Mutations in a minibinder directed at bacterial ribosomal protein bS18

A phenylalanine, following a proline in a largely hydrophobic loop near the C-terminus, marks the site studied here on the small ribosomal subunit protein bS18. All structures are computed, and each change in binding reflects how a prediction model rates the variant's interface, not a measurement.

Target: MTTSTTPPSTSAAPQKSRNQARRRLQDYFLQNKGVEIDFKNTELMRRFISPEGKILPGRRTGLSSKNQRKVTKAVKRARAIGLLPFTNHDA

Starting binder (92 residues): SDAAADALIEKYARELGVSPSELRVYRALLLRHHIENFGLSEERAEENFRLRLEMIRDAGLGPAAAREFFRQIVEILREHVPDFVAGFDVDQ

The two are predicted to dock like this:
Amino acid sequence: MTTSTTPPSTSAAPQKSRNQARRRLQDYFLQNKGVEIDFKNTELMRRFISPEGKILPGRRTGLSSKNQRKVTKAVKRARAIGLLPFTNHDA
Amino acid sequence: SDAAADALIEKYARELGVSPSELRVYRALLLRHHIENFGLSEERAEENFRLRLEMIRDAGLGPAAAREFFRQIVEILREHVPDFVAGFDVDQ
């Protein structure tokens, strides 16, 4: 099961651009308080990498810039020790 | 192939200053972790092992630091492959 989650939208004509930006920038760590960004937690890190193992960009993750940086560092550390595979993109 | 993997292990054991036995344990855990927990094919898992050895070599660790690094990684990987048995999984 892979889920692309497209939120069913309420029509929001006058505040559409700002409300859409807020709904699309949902930070997992704001929704799940108490969950820390931990490089040893491979199941958590999987949410932020593609099936090929590439780190997803912030627009796809919905993370704040701060949390995106933390996740990126955690993924790189997990790769370095072998908890996550490297991407197979060699070229 | 097993012969290619053995040659790779011998090469990097010399370059990193660690024993081939340490690298065999590391490889066995890493392959199982990537295959069982990430669904990689055996070929992709072997490629990941090789690329990781290259990255570790490029980090420029001395032999004592490299041995400590592998000891720590093996401990962490064992938590993700809880039924790993060194004599069985390494010897196949």
């Amino acid at each position: 099961m892979t889920t692309s989650t497209t939120p069913p939208s309420t029509s929001a004509a006058p505040q559409k651009s700002r409300n859409q930006a807020r709904r699309r920038l949902q930070d997992y760590f704001l929704q799940n308080k108490g969950v820390e960004i931990d490089f040893k937690n491979t199941e958590l890190m999987r949410r932020f990498i593609s099936p090929e193992g590439k780190i997803l960009p912030g627009r796809r993750t919905g993370l704040s810039s701060k949390n995106q940086r933390k996740v990126t560092k955690a993924v790189k550390r997990a790769r370095a020790i072998g908890l996550l595979p490297f991407t197979n993109h060699d070229a | 192939s097993d012969a290619a993997a053995d040659a790779l292990i011998e090469k990097y054991a010399r370059e990193l200053g660690v024993s081939p036995s340490e690298l065999r344990v590391y490889r066995a855990l890493l392959l199982r972790h990537h295959i069982e927990n990430f669904g990689l094919s055996e070929e992709r898992a072997e490629e990941n092992f090789r690329l990781r050895l290259e990255m570790i070599r490029d980090a420029g660790l001395g032999p004592a630091a490299a041995r400590e690094f592998f000891r720590q990684i093996v401990e962490i990987l064992r938590e993700h492959v809880p039924d790993f048995v060194a004599g069985f999984d390494v010897d196949q």

Binder helices 2, 3 and 4 initially surround the target segment from Arg79 to Phe86. Each round mutates the parent, meaning the best binder so far.

Round 1. Together, L40E, R52Q and I76Q are predicted to reduce binding. In the parent, loop residue Leu40 rests on target Pro85, Ile76 of helix 4 meets target Leu83, and Arg52 of helix 3 hydrogen-bonds to the backbone of target Arg79, Ala80 and Leu84. The variant has no reliable pose. Losing two hydrophobic side chains and the arginine could each contribute.

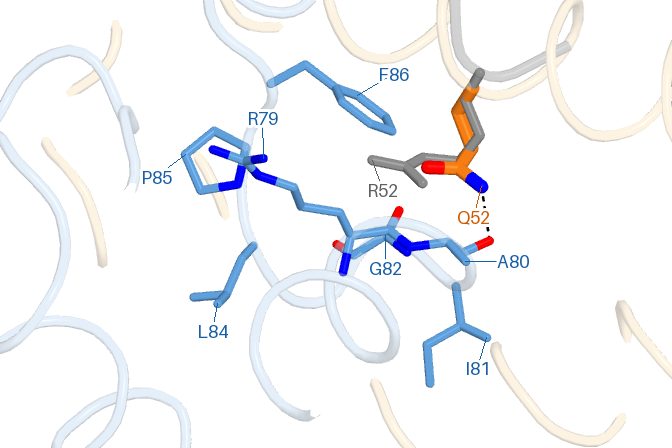
R52Q near target Arg79, Ala80 and Leu84, with the old side chain gray, the new one orange and target residues blue. Here and below, any dashes link polar atoms that lie close in one sampled model; the text counts only contacts that most of the models share.

Round 2. One would expect the F38I, E47Q, I73M variant to bind about as tightly as the parent, which is retained. On helix 2, Ile38 keeps the contacts of Phe38 with target Arg46 and Pro85 and adds a backbone hydrogen bond to the former, but misses target Leu84. Gln47 only grazes target Ala91, while Met73 takes over the packing against target Ile81.

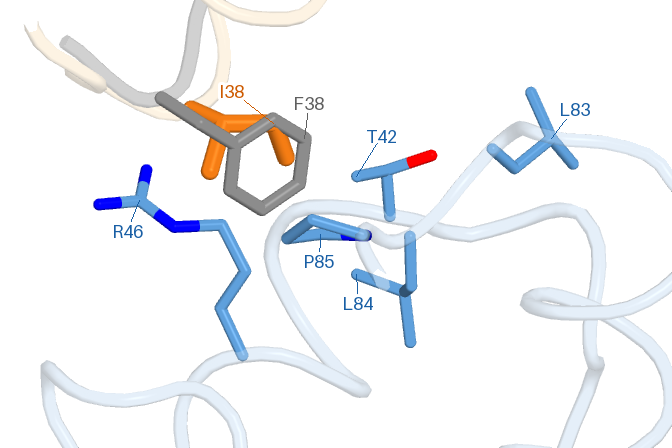
F38I with target Arg46, Leu84 and Pro85.

Round 3. For I73L, modelled binding is on par with that of the parent, which stays. Leucine meets target Ile81 from helix 4 just as isoleucine does, suggesting that this hydrophobic contact does not depend on where the side chain branches.

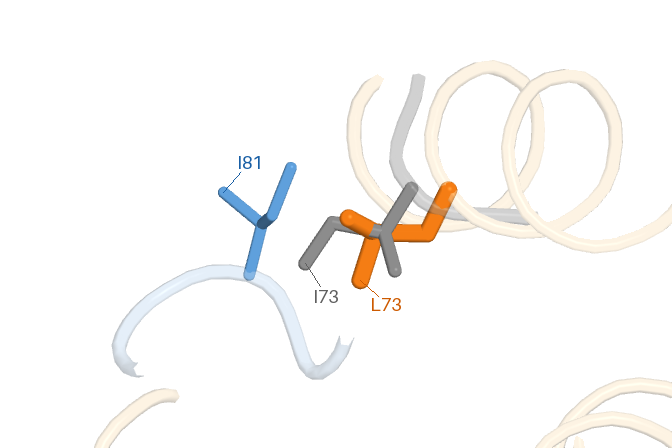
I73L beside target Ile81.

Round 4. With L30F and L40R, the computed outcome is strongly negative for binding, and no dependable complex emerges. Leu30 of helix 2 lies against target Gly82, where a ring may be too bulky. Arg40 puts a charge where leucine covered target Pro85. Their effects cannot be separated.

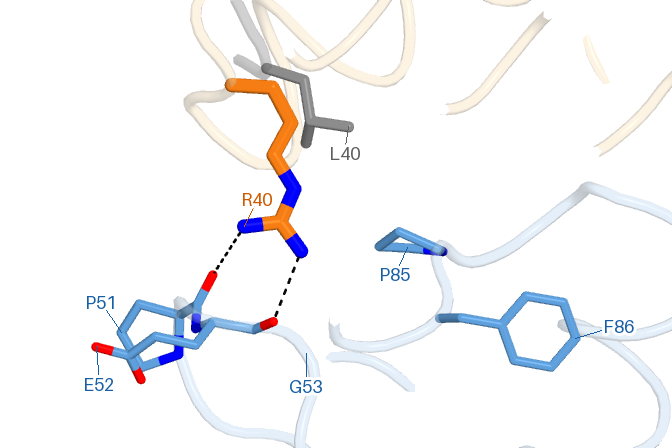
L40R near target Pro85 and Phe86.

Round 5. After R52Y, predicted binding is weaker and the pose uncertain. Besides packing on target Gly82 and Phe86, Arg52 can donate hydrogen bonds to several backbone carbonyls at once. A rigid tyrosine with one hydroxyl probably cannot reproduce that network.

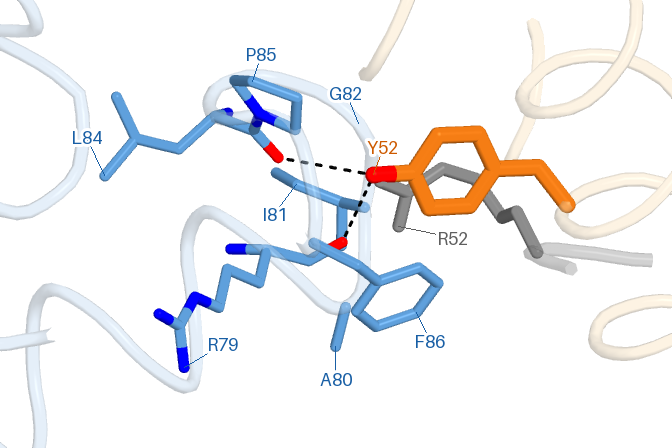
R52Y with target Arg79, Ala80, Gly82, Leu84 and Phe86.

Round 6. The combination H33F, N48S and L77Y lowers predicted binding and leaves the binder's placement in doubt. In the parent, His33 hydrogen-bonds to the backbone of target Leu83, Asn48 bonds to that of target Phe86, and Leu77 leans on target Leu83. Phenylalanine cannot supply the first bond, serine may be too short for the second, and tyrosine may crowd the packing.

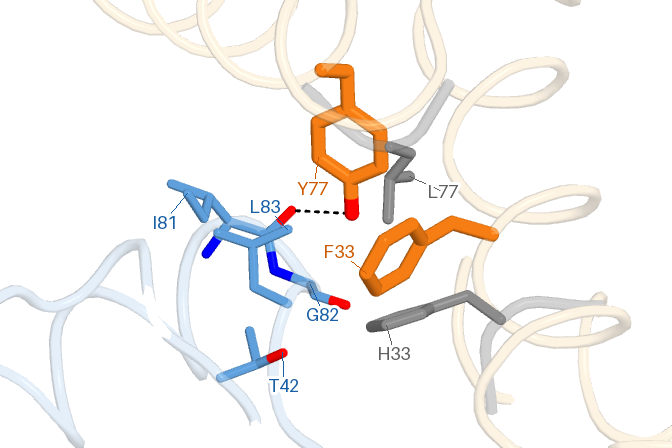
H33F and L77Y around target Gly82 and Leu83.

Round 7. L30M is expected to bind about as well as the parent and is not adopted. Methionine merely brushes target Gly82, on which Leu30 packed, so a flexible aliphatic replacement seems tolerable even with a looser fit.

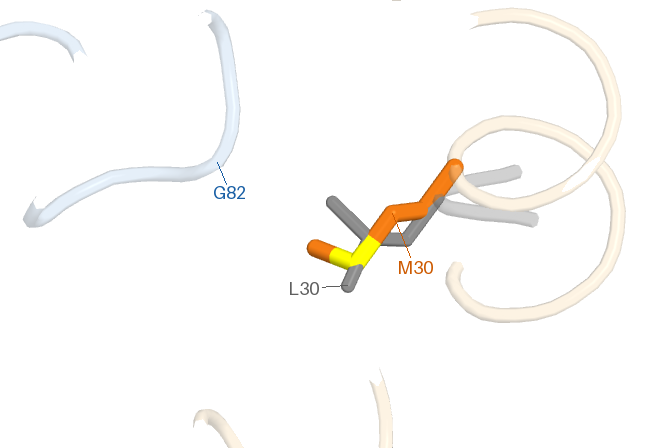
L30M beside target Gly82.

Round 8. For N37L with F38Y, modelled binding is far weaker than the parent's, with no settled arrangement. Asn37 bonds to target Arg46 through its backbone, which leucine also has. Tyr38 adds a hydroxyl to a ring lodged against target Arg46, Leu84 and Pro85. Burying that group could be costly, but neither mutation is tested alone.

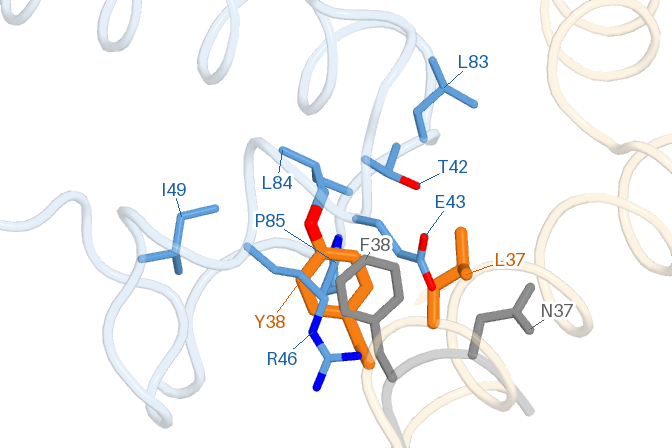
N37L and F38Y near target Arg46, Leu84 and Pro85.

Round 9. N48Y has a negative computed effect on binding. Asn48 of helix 3 touches target Pro85 while hydrogen-bonding to the backbone of target Phe86. The variant cannot be placed with confidence, perhaps because a large ring fits poorly so close to the target's main chain.

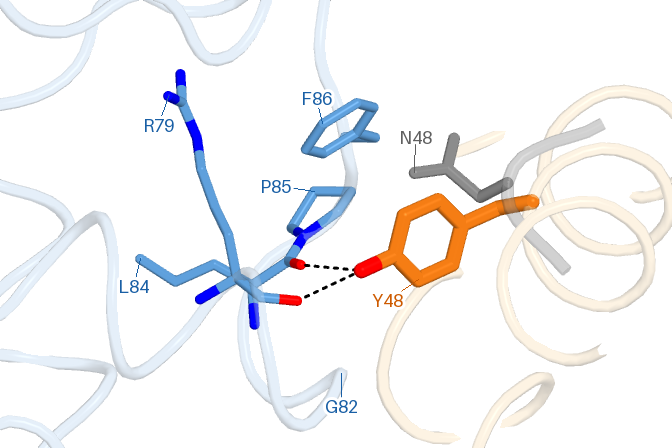
N48Y with target Pro85 and Phe86.

Round 10. After E47R and L77A, predicted binding is much weaker and the docking unreliable. Alanine removes most of the side chain that met target Leu83. Glu47 has no persistent target contact, but reversing its charge might be unfavorable near such a basic protein.

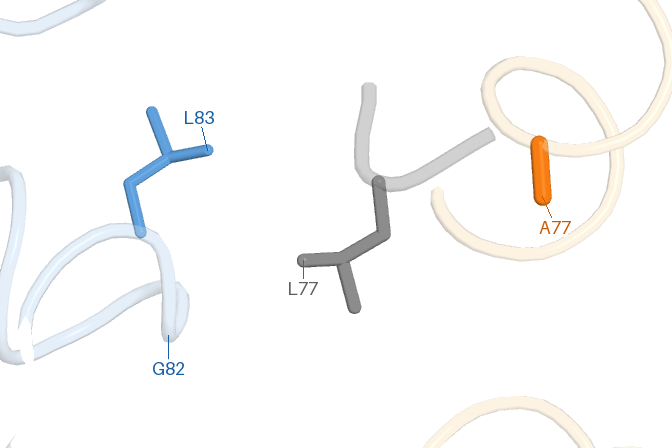
L77A near target Gly82 and Leu83, with the variant laid onto the parent's pose.

Round 11. N48E is predicted to improve binding, and the variant becomes the parent. Glu48 preserves the contact with target Pro85 and the hydrogen bond to the backbone of target Phe86, and now packs on that phenylalanine too. Its extra methylene plausibly adds packing surface, while the carboxylate remains a good acceptor for a backbone amide.

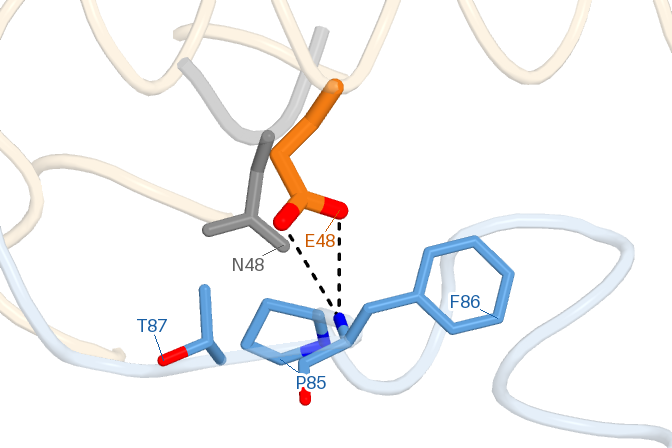
N48E with target Pro85, Phe86 and Thr87.

Round 12. One would expect the Y26F, I73A variant to bind more tightly, and both mutations are carried forward. On helix 2, Phe26 gives up the tyrosine's hydrogen bond to the backbone of target Ile81 and scarcely reaches that residue, whereas Ala73 still packs on it. Binder Phe69 gains contact with target Ala80, and binder Ile76 with target Phe39. Trimming these side chains may let helix 4 settle closer.

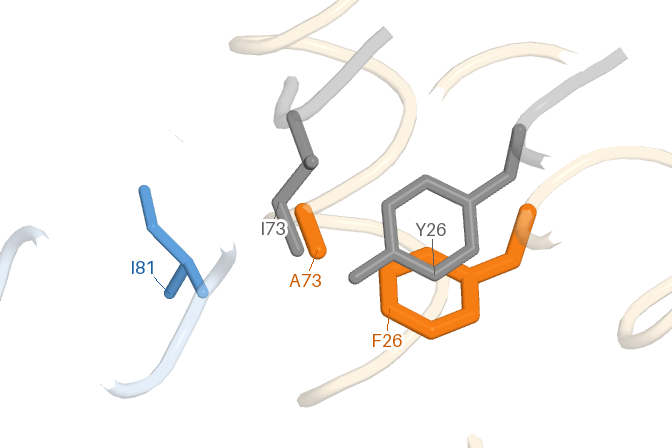
Y26F and I73A around target Ile81.

Round 13. For L51Q with A73I, modelled binding is weaker than the parent's. Leu51 of helix 3 packs on target Phe86, but polar Gln51 hardly meets the ring. The restored Ile73 still contacts target Ile81, while binder Phe69 loses target Ala80. Either poorer cover of the ring or renewed bulk on helix 4 could be responsible.

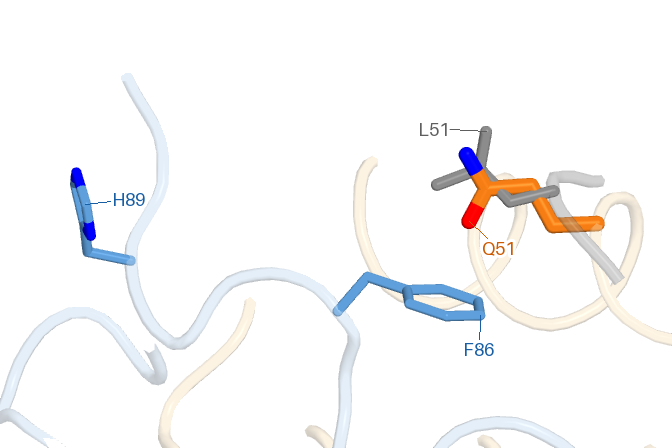
L51Q near target Phe86 and His89.

Round 14. With R44Y, H80F and F88Y, the computed outcome is positive for binding, and all three enter the parent. On helix 3, Tyr44 packs against target His89 in place of the arginine's bond to its backbone. On helix 4, Phe80 trades the histidine's bond to the backbone of target Lys40 for packing on that residue, and keeps touching target Leu83. Tyr88 of helix 5 makes no lasting target contact. Broader packing may explain the gain, though no mutation is isolated.

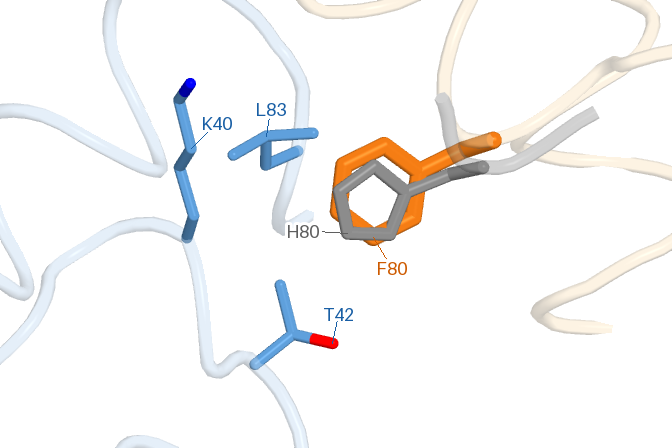
H80F with target Lys40, Thr42 and Leu83.

Round 15. After H33T, F38I and F80V, predicted binding is far weaker, with no trustworthy pose. All three parent residues touch target Leu83, and each is replaced by a smaller, β-branched one. Ile38 was tolerated in the setting of round 2, so the damage may come from the other two mutations or from stripping this leucine's surroundings all at once.

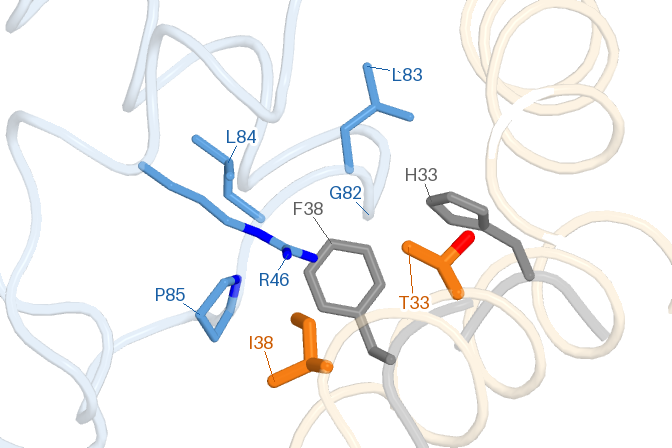
H33T and F38I near target Arg46, Leu83 and Pro85.

Round 16. F80E reduces predicted binding. Glu80 still touches target Leu83 but no longer packs on target Lys40, and the salt bridge between that lysine and binder Glu79 disappears. Despite the nearby positive charge, position 80 seems better served by a ring lying along the lysine than by a second acid.

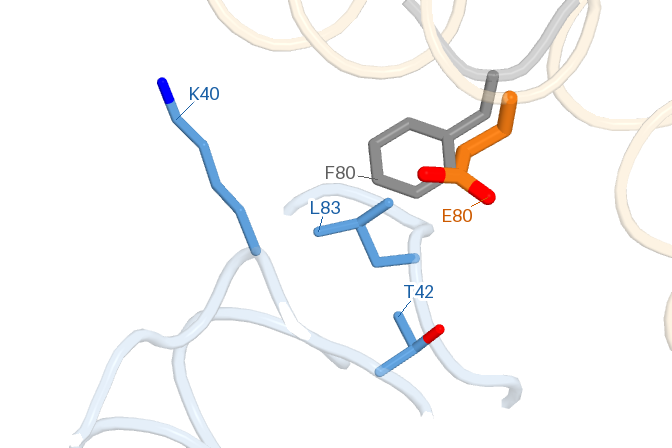
F80E with target Lys40, Thr42 and Leu83.

Round 17. The E48M, R52W variant is expected to bind much more weakly than the parent, and its position is unresolved. In the parent, Glu48 hydrogen-bonds to target Phe86, Thr87 and His89, and Arg52 to the backbone of target Arg79 and Leu84. Two largely nonpolar replacements probably dismantle both networks.

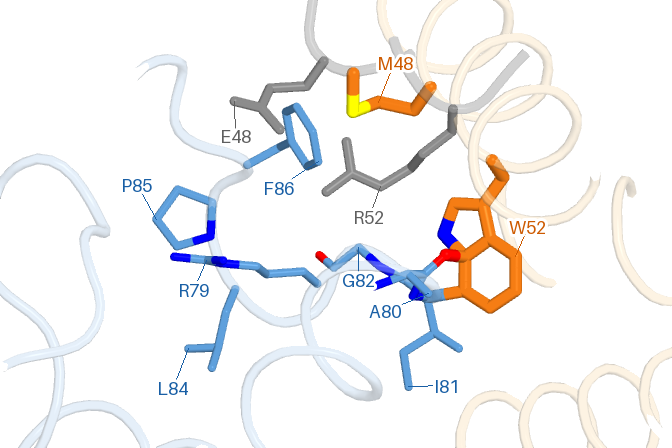
E48M and R52W near target Arg79, Leu84 and Phe86.

The best design is the round 14 variant, carrying Y26F, R44Y, N48E, I73A, H80F and F88Y. It has a confidently modelled interface and is predicted to bind far better than the starting binder.

Final binder: SDAAADALIEKYARELGVSPSELRVFRALLLRHHIENFGLSEEYAEEEFRLRLEMIRDAGLGPAAAREFFRQAVEILREFVPDFVAGYDVDQ

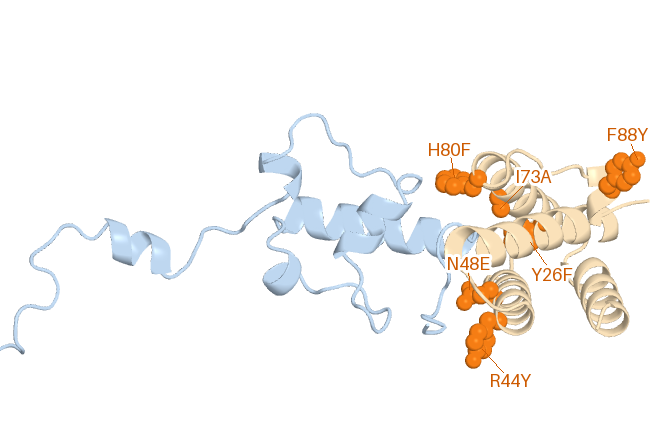
The final complex, with the target pale blue, the binder pale orange and side chains that differ from the start shown as orange spheres.

The predictions favor a binder that hydrogen-bonds to the backbone of the target loop while covering its hydrophobic side chains. The best-supported polar choices are Arg52, a donor to target Arg79 and Leu84, and Glu48, an acceptor along target Phe86 to His89. Binder His33 and His34 add bonds to the backbone of target Leu83 and Gly82.

Around these, the favored packing places Phe38 on target Leu83 to Pro85, Leu51 on target Phe86, and Phe80 and Ile76 on target Lys40 and Leu83, with Glu79 pairing with the lysine. Leucine or methionine suits position 30, opposite target Gly82. Ala73 against target Ile81 and Tyr44 against target His89 are also favored, though only as parts of combined mutations.

The predictions argue against tyrosine at binder positions 48 and 52 and glutamate at 80. Less certainly, since these changes came in groups, they discourage charge at 40, a polar residue at 51, and shrinking the side chains that surround target Leu83.